# Fitting a minibinder to pyruvate ferredoxin oxidoreductase

The starting design is a 63-residue minibinder with two helices and a two-stranded hairpin. It lays its helices against a helical face of bacterial pyruvate ferredoxin oxidoreductase and pairs its first strand with one of the target's strands.

Target sequence: MKEYNTGIQRSSATPLGADTTTQPVGSKVPGKSQRRKDLTRIMAAHNVAYAAQASPHNWKDLMTKVKKALATNGPAYMGIIAPCNRGWRTQTNDSILLSRMAVDTCYWPLYEVESGKWTINYDPKDKKKPVAEWLKPQGRFKHLFAPGNEALLKRFQELVDQDWESLQKMAGAFGTK

Starting binder: GSDPIEVALAIAEIIAKFISDDEAKEIKKEFEDLLSDASKSSSSSDLIIHLEDGDGDEVFRFR

Backbone model:
Amino acid sequence: MKEYNTGIQRSSATPLGADTTTQPVGSKVPGKSQRRKDLTRIMAAHNVAYAAQASPHNWKDLMTKVKKALATNGPAYMGIIAPCNRGWRTQTNDSILLSRMAVDTCYWPLYEVESGKWTINYDPKDKKKPVAEWLKPQGRFKHLFAPGNEALLKRFQELVDQDWESLQKMAGAFGTK
Amino acid sequence: GSDPIEVALAIAEIIAKFISDDEAKEIKKEFEDLLSDASKSSSSSDLIIHLEDGDGDEVFRFR
Repeated sequence: MKEYNTGIQRSSATPLGADTTTQPVGSKVPGKSQRRKDLTRIMAAHNVAYAAQASPHNWKDLMTKVKKALATNGPAYMGIIAPCNRGWRTQTNDSILLSRMAVDTCYWPLYEVESGKWTINYDPKDKKKPVAEWLKPQGRFKHLFAPGNEALLKRFQELVDQDWESLQKMAGAFGTK
Repeated sequence: GSDPIEVALAIAEIIAKFISDDEAKEIKKEFEDLLSDASKSSSSSDLIIHLEDGDGDEVFRFR
């Protein structure tokens, strides 16, 4: 059974601090209720046979993961970052740059979990960018750059760093060197 | 099970939204190889592809 992009199933995966029509800025408190779900981690925790994250800017990595997922015996999951100009309030033609920035800031790391083996497919190392570089071009985060909101931006960076460090620990404990 | 040709076509649609014409030419060979490999393999996967966008998520399921 296959469904092409003929129907859209929506979830509440809005990133922490994003301005939405259902959660206006000014009443938000940074915290777990505003944090997006990490579906790739959730699928990995449910021991699916293959789970991975990908970005269109690195299409070779994306296609390799598709091929591995199709070769897997059993359930497989792929999360793909898909910039949306309207929902993200970005300029037209920023989509590939934003998909790259999501990876280079470690907001959306490229990794896979295959039979319990955790592999980070791209580590920016000393080229890792502050998450602000991914946030700033998106109108939905404009309020984070207003005077007085420096603590919210710092908290966003701290959460990204915590998740990245957690992933590195999983890859170190259950992956390749 | 998942039909690899249907998966390849869905992935091509997704990627085409984000690449330039020059990148599309480079990717064409990779898609042709994927489709060729798919025509030769049996599928036993149950693949879910989840697109992370700004308004919610799009989910594609291949059986």

The structures here are computed, and every verdict on binding is a prediction drawn from a modeled interface, not a measurement.

The binder's Val7, Ile11, Ile15 and Leu34 cover a largely nonpolar stretch of the target that includes Leu62, Met63, Val66 and Leu70. Binder Phe18 nestles among the target's Pro56, Ala82, Pro83, Ser95 and Ile96, while the second helix leans on target Trp59. Binder residues 46, 48, 50 and 52 make backbone hydrogen bonds along target residues 74 to 82.

Each variant is compared with its parent, the best design up to that point.

## The paired strand and the helices beside it

Could L47W+I48F+E52Y cost the binder some of its grip on the target? Yes, the predicted grip loosens greatly, and the parent stays. In the parent, binder Leu47 touches target Ala69, Ala76 and Tyr77, while binder Ile48 and Glu52 hydrogen-bond to the target's backbone. The variant cannot be placed reliably. Three bulky rings may crowd the paired strands, though no single mutation can be blamed.

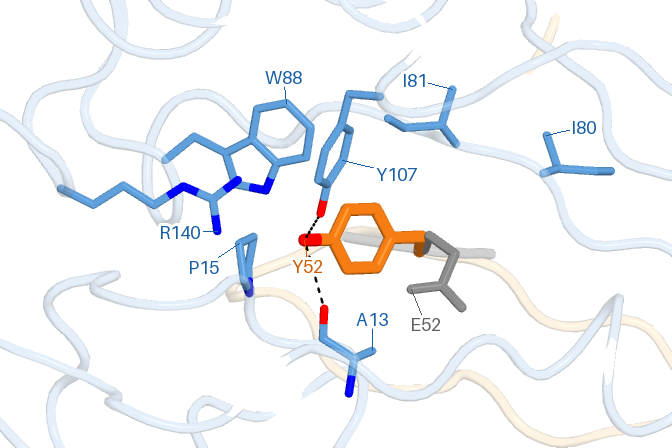
E52Y near target Ile80, Ile81, Trp88 and Tyr107, with the old side chain gray, the new one orange and target residues blue. Throughout, dashed lines are the polar contacts of just the one model drawn; the text goes by what most predictions agree on, which may be fewer bonds.

Were the binder to carry F18H+D46L+L47I, how would it fare against the target? Likely worse than the parent, which is kept. No dependable pose emerges to replace the contacts of binder Phe18, Asp46 and Leu47. Histidine is smaller and more polar than phenylalanine and may suit that mostly nonpolar pocket less well, but the two mutations near the strand's start could also contribute.

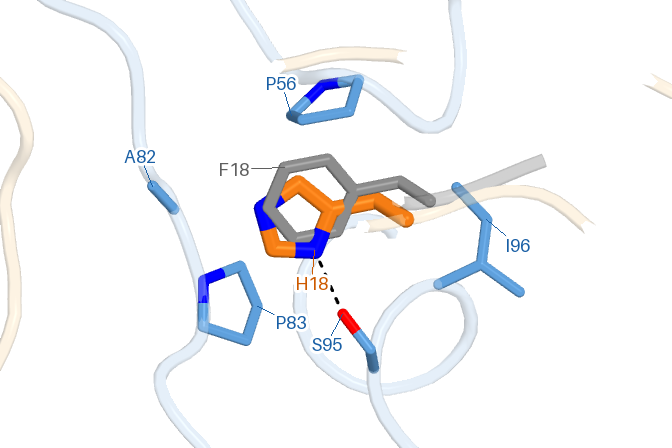
F18H among target Pro56, Ala82, Pro83, Ser95 and Ile96.

If I11N+E26V+D53N went into the binder, would the complex be more or less stable? Less stable, by prediction, so the parent stands. Binder Ile11 had rested on target Leu62 and Val66, and binder Glu26 on target Trp59, while binder Asp53 only grazed the target. With the new pose uncertain, one can only suspect the cost of putting a polar asparagine against nonpolar side chains.

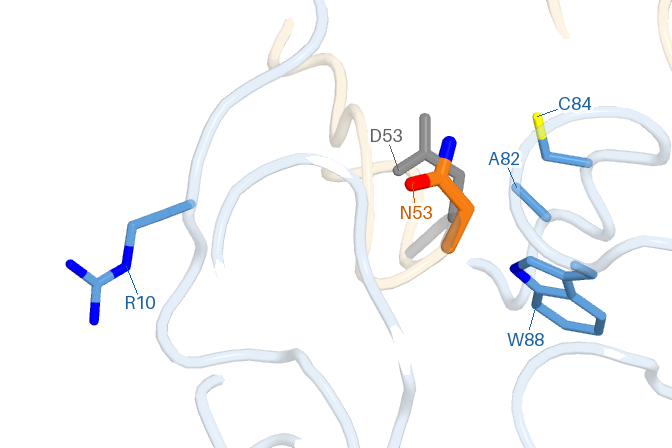
D53N near target Arg10, Ala82, Cys84 and Trp88.

Could E13L+I49K weaken the binder's hold? Yes, the predicted hold is far weaker, and neither mutation is kept. Binder Glu13, in the first helix, has no lasting target contact, whereas binder Ile49 meets target Ile80 across the paired strands. The variant finds no convincing pose. Burying a charged lysine there is the likelier culprit, though it is not tested alone.

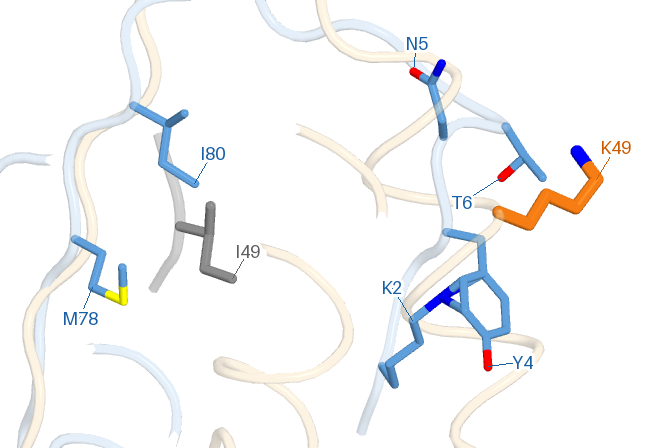
I49K near target Tyr4, Met78 and Ile80, with the variant laid onto the parent's pose.

## The helical face and the connecting loop

How would a binder carrying E13S+I27F+D57V fare? Likely better than the parent, and it takes over that role. Binder Phe27 lies against target Trp59 as isoleucine did, but offers a broad ring. Binder Ile15 and Ile19 now join it there, and binder Glu23 hydrogen-bonds to the tryptophan, although binder Phe31 leaves target Met63. Neither Ser13 nor Val57 of the binder makes steady contact in this model. Fuller enclosure of the tryptophan is a plausible explanation, but the three mutations share the credit.

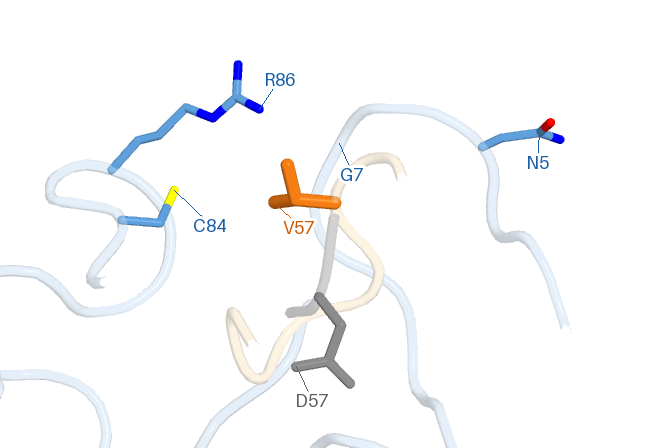
D57V near target Asn5, Gly7, Cys84 and Arg86, with the old binder laid onto the new pose.

Would A10L make the complex more or less stable? More stable, the model predicts, and the mutation is carried forward. The contacts do not explain why: neither side chain at this first-helix position steadily touches the target, and binder Ile49 even loses its contact with target Ile80. Leucine may improve the binder's own packing.

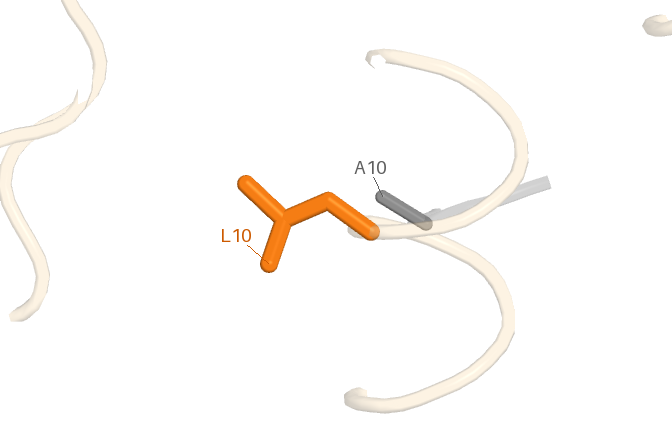
A10L, with no target residue close enough to be drawn.

Could S43K+V59T cost the binder some grip? No, the predicted grip tightens, and this becomes the parent. Binder Ser43, in the loop before the first strand, made no lasting contact. Lysine is long enough to lie along target Leu70 and hydrogen-bond to the backbone of target Thr72 and Gly74, and binder Ser45 also bonds to that glycine. Binder position 59 remains peripheral, so the lysine probably matters more, although the two are not separated.

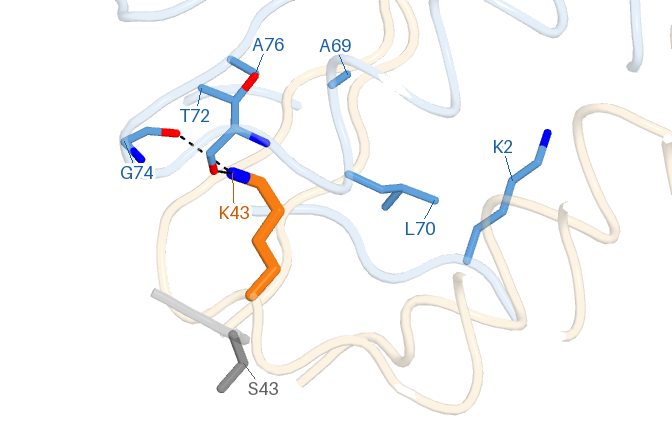
S43K near target Ala69, Leu70, Thr72 and Gly74.

Were the binder to carry I11V+L51M, how would it compare? Likely worse, so the parent remains. Binder Val11 still reaches target Val66 but, one carbon shorter than isoleucine, loses target Leu62. In the first strand, binder Met51 keeps leucine's contact with target Ile80 and adds Ala82. A gap under the helix may outweigh that addition, or methionine may itself fit poorly.

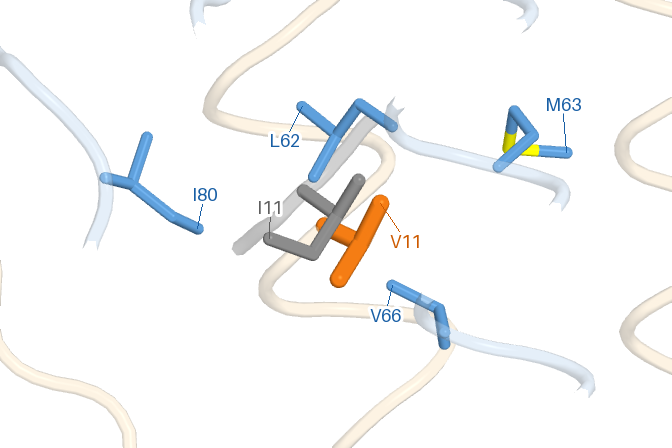
I11V near target Leu62, Met63, Val66 and Ile80.

## The hairpin and the tryptophan patch

If H50D+L51V went in, would the complex be more or less stable? More stable in the prediction, and both mutations are kept. Binder Asp50 gives up histidine's contact with target Leu39 but preserves the hydrogen bond to target Tyr77 and the backbone pairing with target Met78 and Ile80. Binder Val51 only brushes target Ile80, which binder Ile14 now reaches. Valine favors strands, and its smaller size may let the helix settle closer.

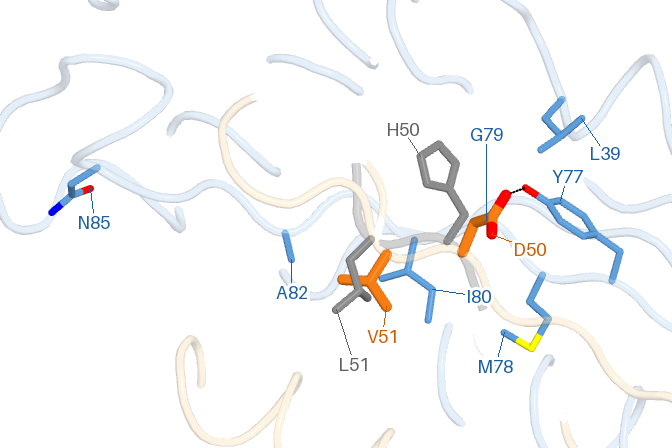
H50D+L51V near target Leu39, Tyr77, Met78, Ile80 and Ala82.

Could I19A loosen the binder's grip? Yes, the predicted loss is large, and isoleucine stays. From the loop between the helices, binder Ile19 covers part of target Trp59. Alanine falls short of it, and the hydrogen bond from binder Glu23 to the tryptophan disappears too. This single mutation suggests that the isoleucine both shields the ring and helps position nearby residues.

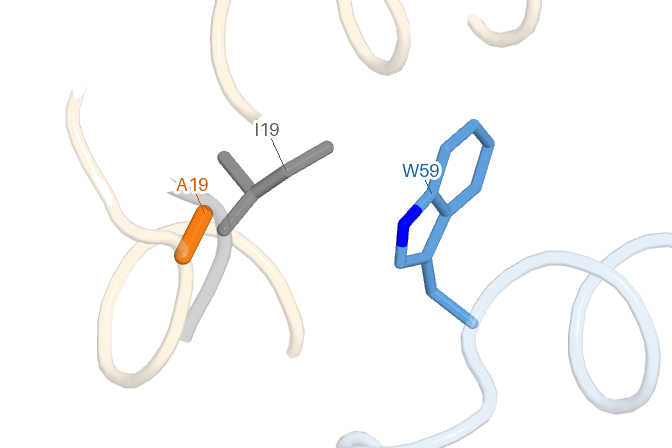
I19A beside target Trp59.

How would the binder fare with E58R+F60Y? Likely on par with the parent, which is retained. On the second strand, binder Glu58 had lain against target Ile8, and arginine merely skims target Asn5. Binder Phe60 had touched target Thr6, and tyrosine finds no regular partner. These contacts with the target's N-terminal loop appear to count for little.

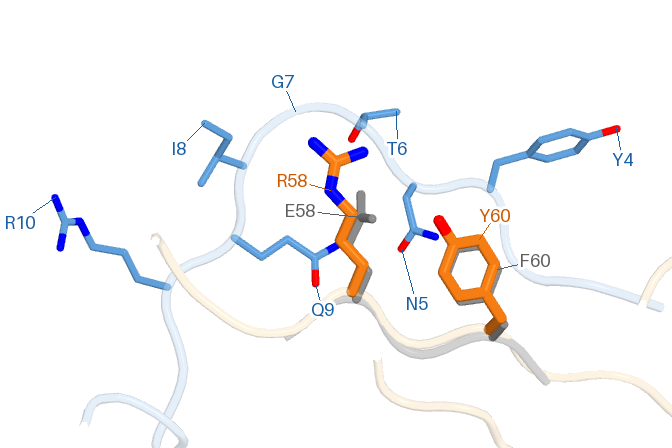
E58R+F60Y beside target residues Tyr4 through Arg10.

With K17R+L47I+G54D+E58R, would the complex be more or less stable? More stable, as modeled, making this the new parent. Binder Arg17 hydrogen-bonds to the backbone of target Pro83, where lysine had no steady contact. Binder Ile47 trades target Ala69 and Ala76 for Leu70, and binder Arg58 gives up target Ile8 for the fringe of that loop.

At the hairpin turn, Asp54 loses glycine's backbone bond to target Trp88 but sits near target Arg86 and Arg140, and neighboring binder Asp55 forms a salt bridge with Arg86. An acidic turn plausibly suits this basic patch, though no mutation is isolated. L47I also appeared in an earlier losing variant, so it is evidently tolerable in at least this setting.

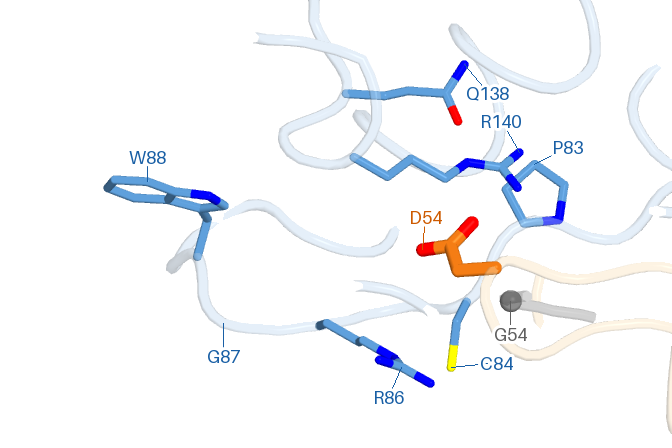
G54D near target Pro83, Cys84, Arg86, Trp88, Gln138 and Arg140.

## The second strand and the aromatic contacts

Could I14Q+F27Y+R58M+R61E cost the binder some grip? Yes, the predicted grip loosens, and the parent is kept. Binder Gln14 largely loses isoleucine's contacts with target Pro56 and Ile80, while binder Tyr27 stays on target Trp59 and adds Met63. The pose shifts: binder Met58 and Gly56 now pair with the backbone of target Ile80 and Ala82, and binder Glu61 drifts toward target Tyr77. Binder Val7 and Arg17 lose their holds on the target. The new bonds seem not to repay the disruption, whose cause cannot be pinned on one mutation.

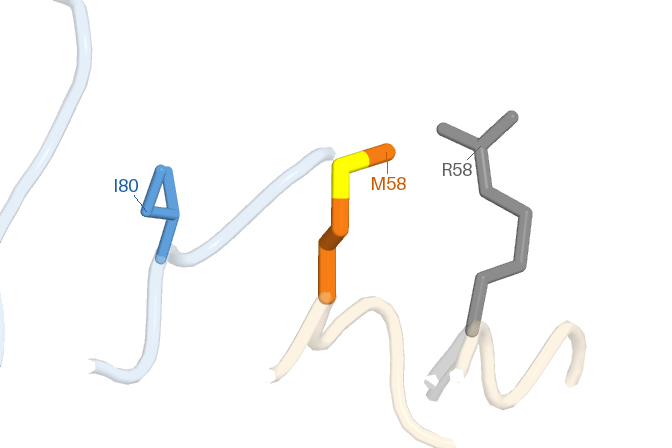
R58M beside target Ile80, with the old binder laid onto the new pose.

Were the binder to carry R61Y, how would it fare? Likely about as well as the parent, which stays in place. Arginine and tyrosine alike make only glancing contact with the target's N-terminal residues, so this second-strand position seems to have little stake in the interface.

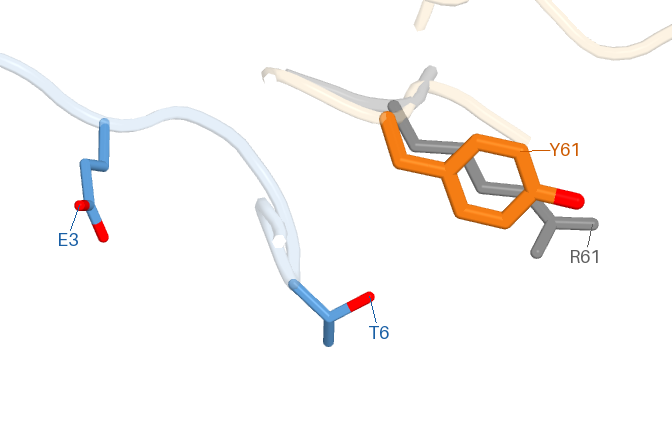
R61Y near target Glu3 and Thr6.

If F18H+F60Y went into the binder, would the complex be more or less stable? Less stable, the model says, and neither is adopted. Binder His18 stays in the pocket and hydrogen-bonds to the backbone of target Pro83, but it loses target Ile96, and binder Arg17 loses its own bond to Pro83. Binder Tyr60 lacks phenylalanine's contact with target Tyr4. Since F60Y was part of a neutral variant and both F18H variants rank lower, the histidine is the stronger suspect.

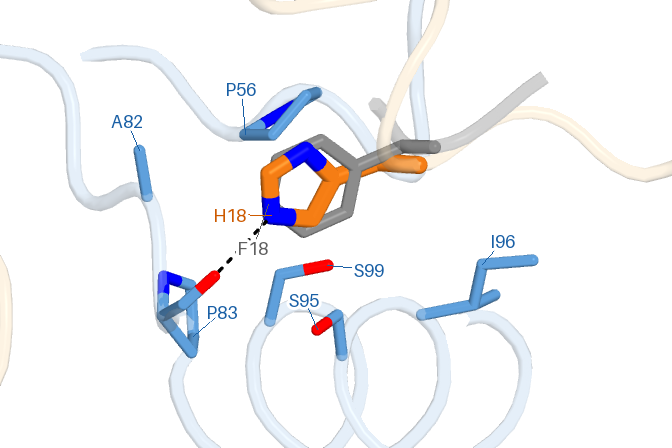
F18H among target Pro56, Ala82, Pro83, Ser95, Ile96 and Ser99.

Could F27S weaken the binder's hold? Yes, the predicted hold weakens, so phenylalanine remains. Binder Ser27 still touches target Trp59, but offers far less surface, and binder Glu23 loses its hydrogen bond to the ring. Binder Phe31 regains target Met63, apparently without making up the difference.

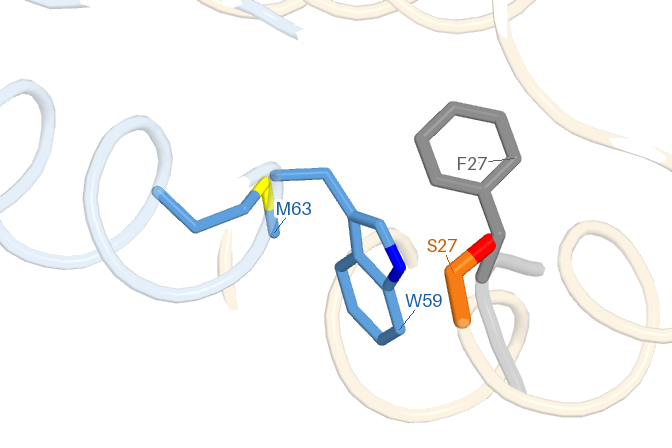
F27S near target Trp59 and Met63.

How would a binder with I15L+E26K+L34M+R61Q fare? Likely worse than the parent, which stands. Binder Leu15 keeps isoleucine's partners and adds target Pro56, which binder Ile14 loses. Binder Met34 matches leucine's contacts with target Met63, Val66 and Lys67, and binder Gln61 stays peripheral. The clearest change is at binder position 26, where glutamate formed a salt bridge with target Lys60 and lysine instead brings like charges together. That repulsion probably contributes, though it is not tested alone.

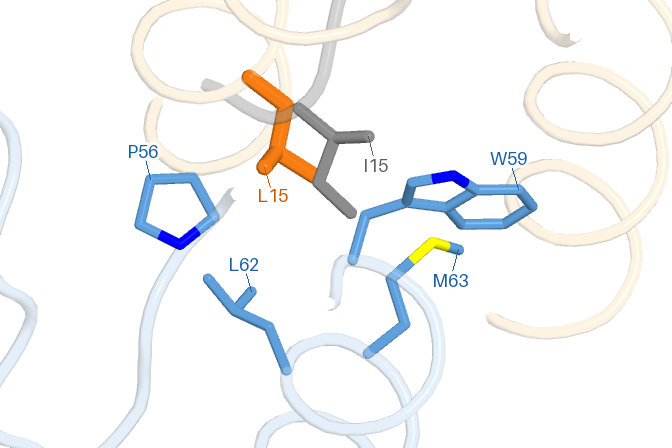
I15L near target Pro56, Trp59, Leu62 and Met63.

## The whole interface

The best design is the one formed by K17R+L47I+G54D+E58R, on top of the retained E13S+I27F+D57V, A10L, S43K+V59T and H50D+L51V. It is predicted to bind far better than the starting design, with a confidently modeled interface.

Final binder: GSDPIEVALLIASIIARFISDDEAKEFKKEFEDLLSDASKSSKSSDIIIDVEDDDGVRTFRFR

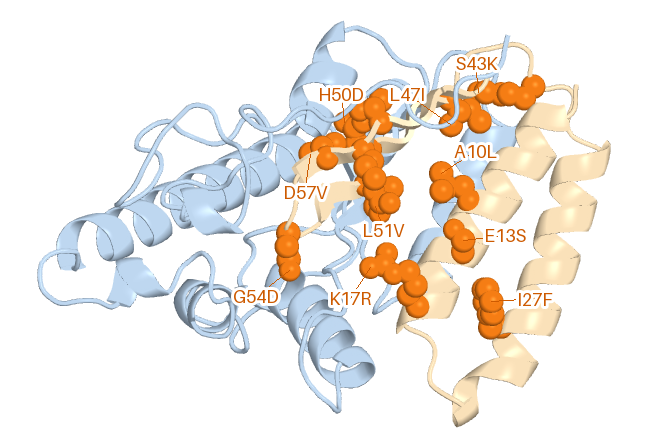
The final complex, with the target pale blue, the binder pale orange and side chains that differ from the start as orange spheres.

The predictions favor generous nonpolar cover on the target's helical face. Target Trp59 is best served by binder Ile15, Ile19 and Phe27, with a hydrogen bond from binder Glu23. Shrinking position 19 or 27 is costly even alone. Variants with several mutations also point toward isoleucine at binder positions 11 and 14, and phenylalanine at 18 for the pocket between target Pro56 and Ile96.

Along target Ala76 to Ala82, the models favor intact backbone pairing, with moderately sized nonpolar residues at binder positions 47 to 49, Asp50 toward target Tyr77 and a compact Val51. Around the rim, they favor binder Lys43 and Arg17 reaching the target's backbone, and acidic binder Glu26, Glu52 and Asp55 facing target Lys60, Arg36 and Arg86, respectively. The second strand's positions 58, 60 and 61 look more forgiving.

The predictions argue against crowding the paired strand with aromatic rings, placing lysine at binder position 49, making the helical contacts smaller or more polar, and setting a positive charge opposite target Lys60.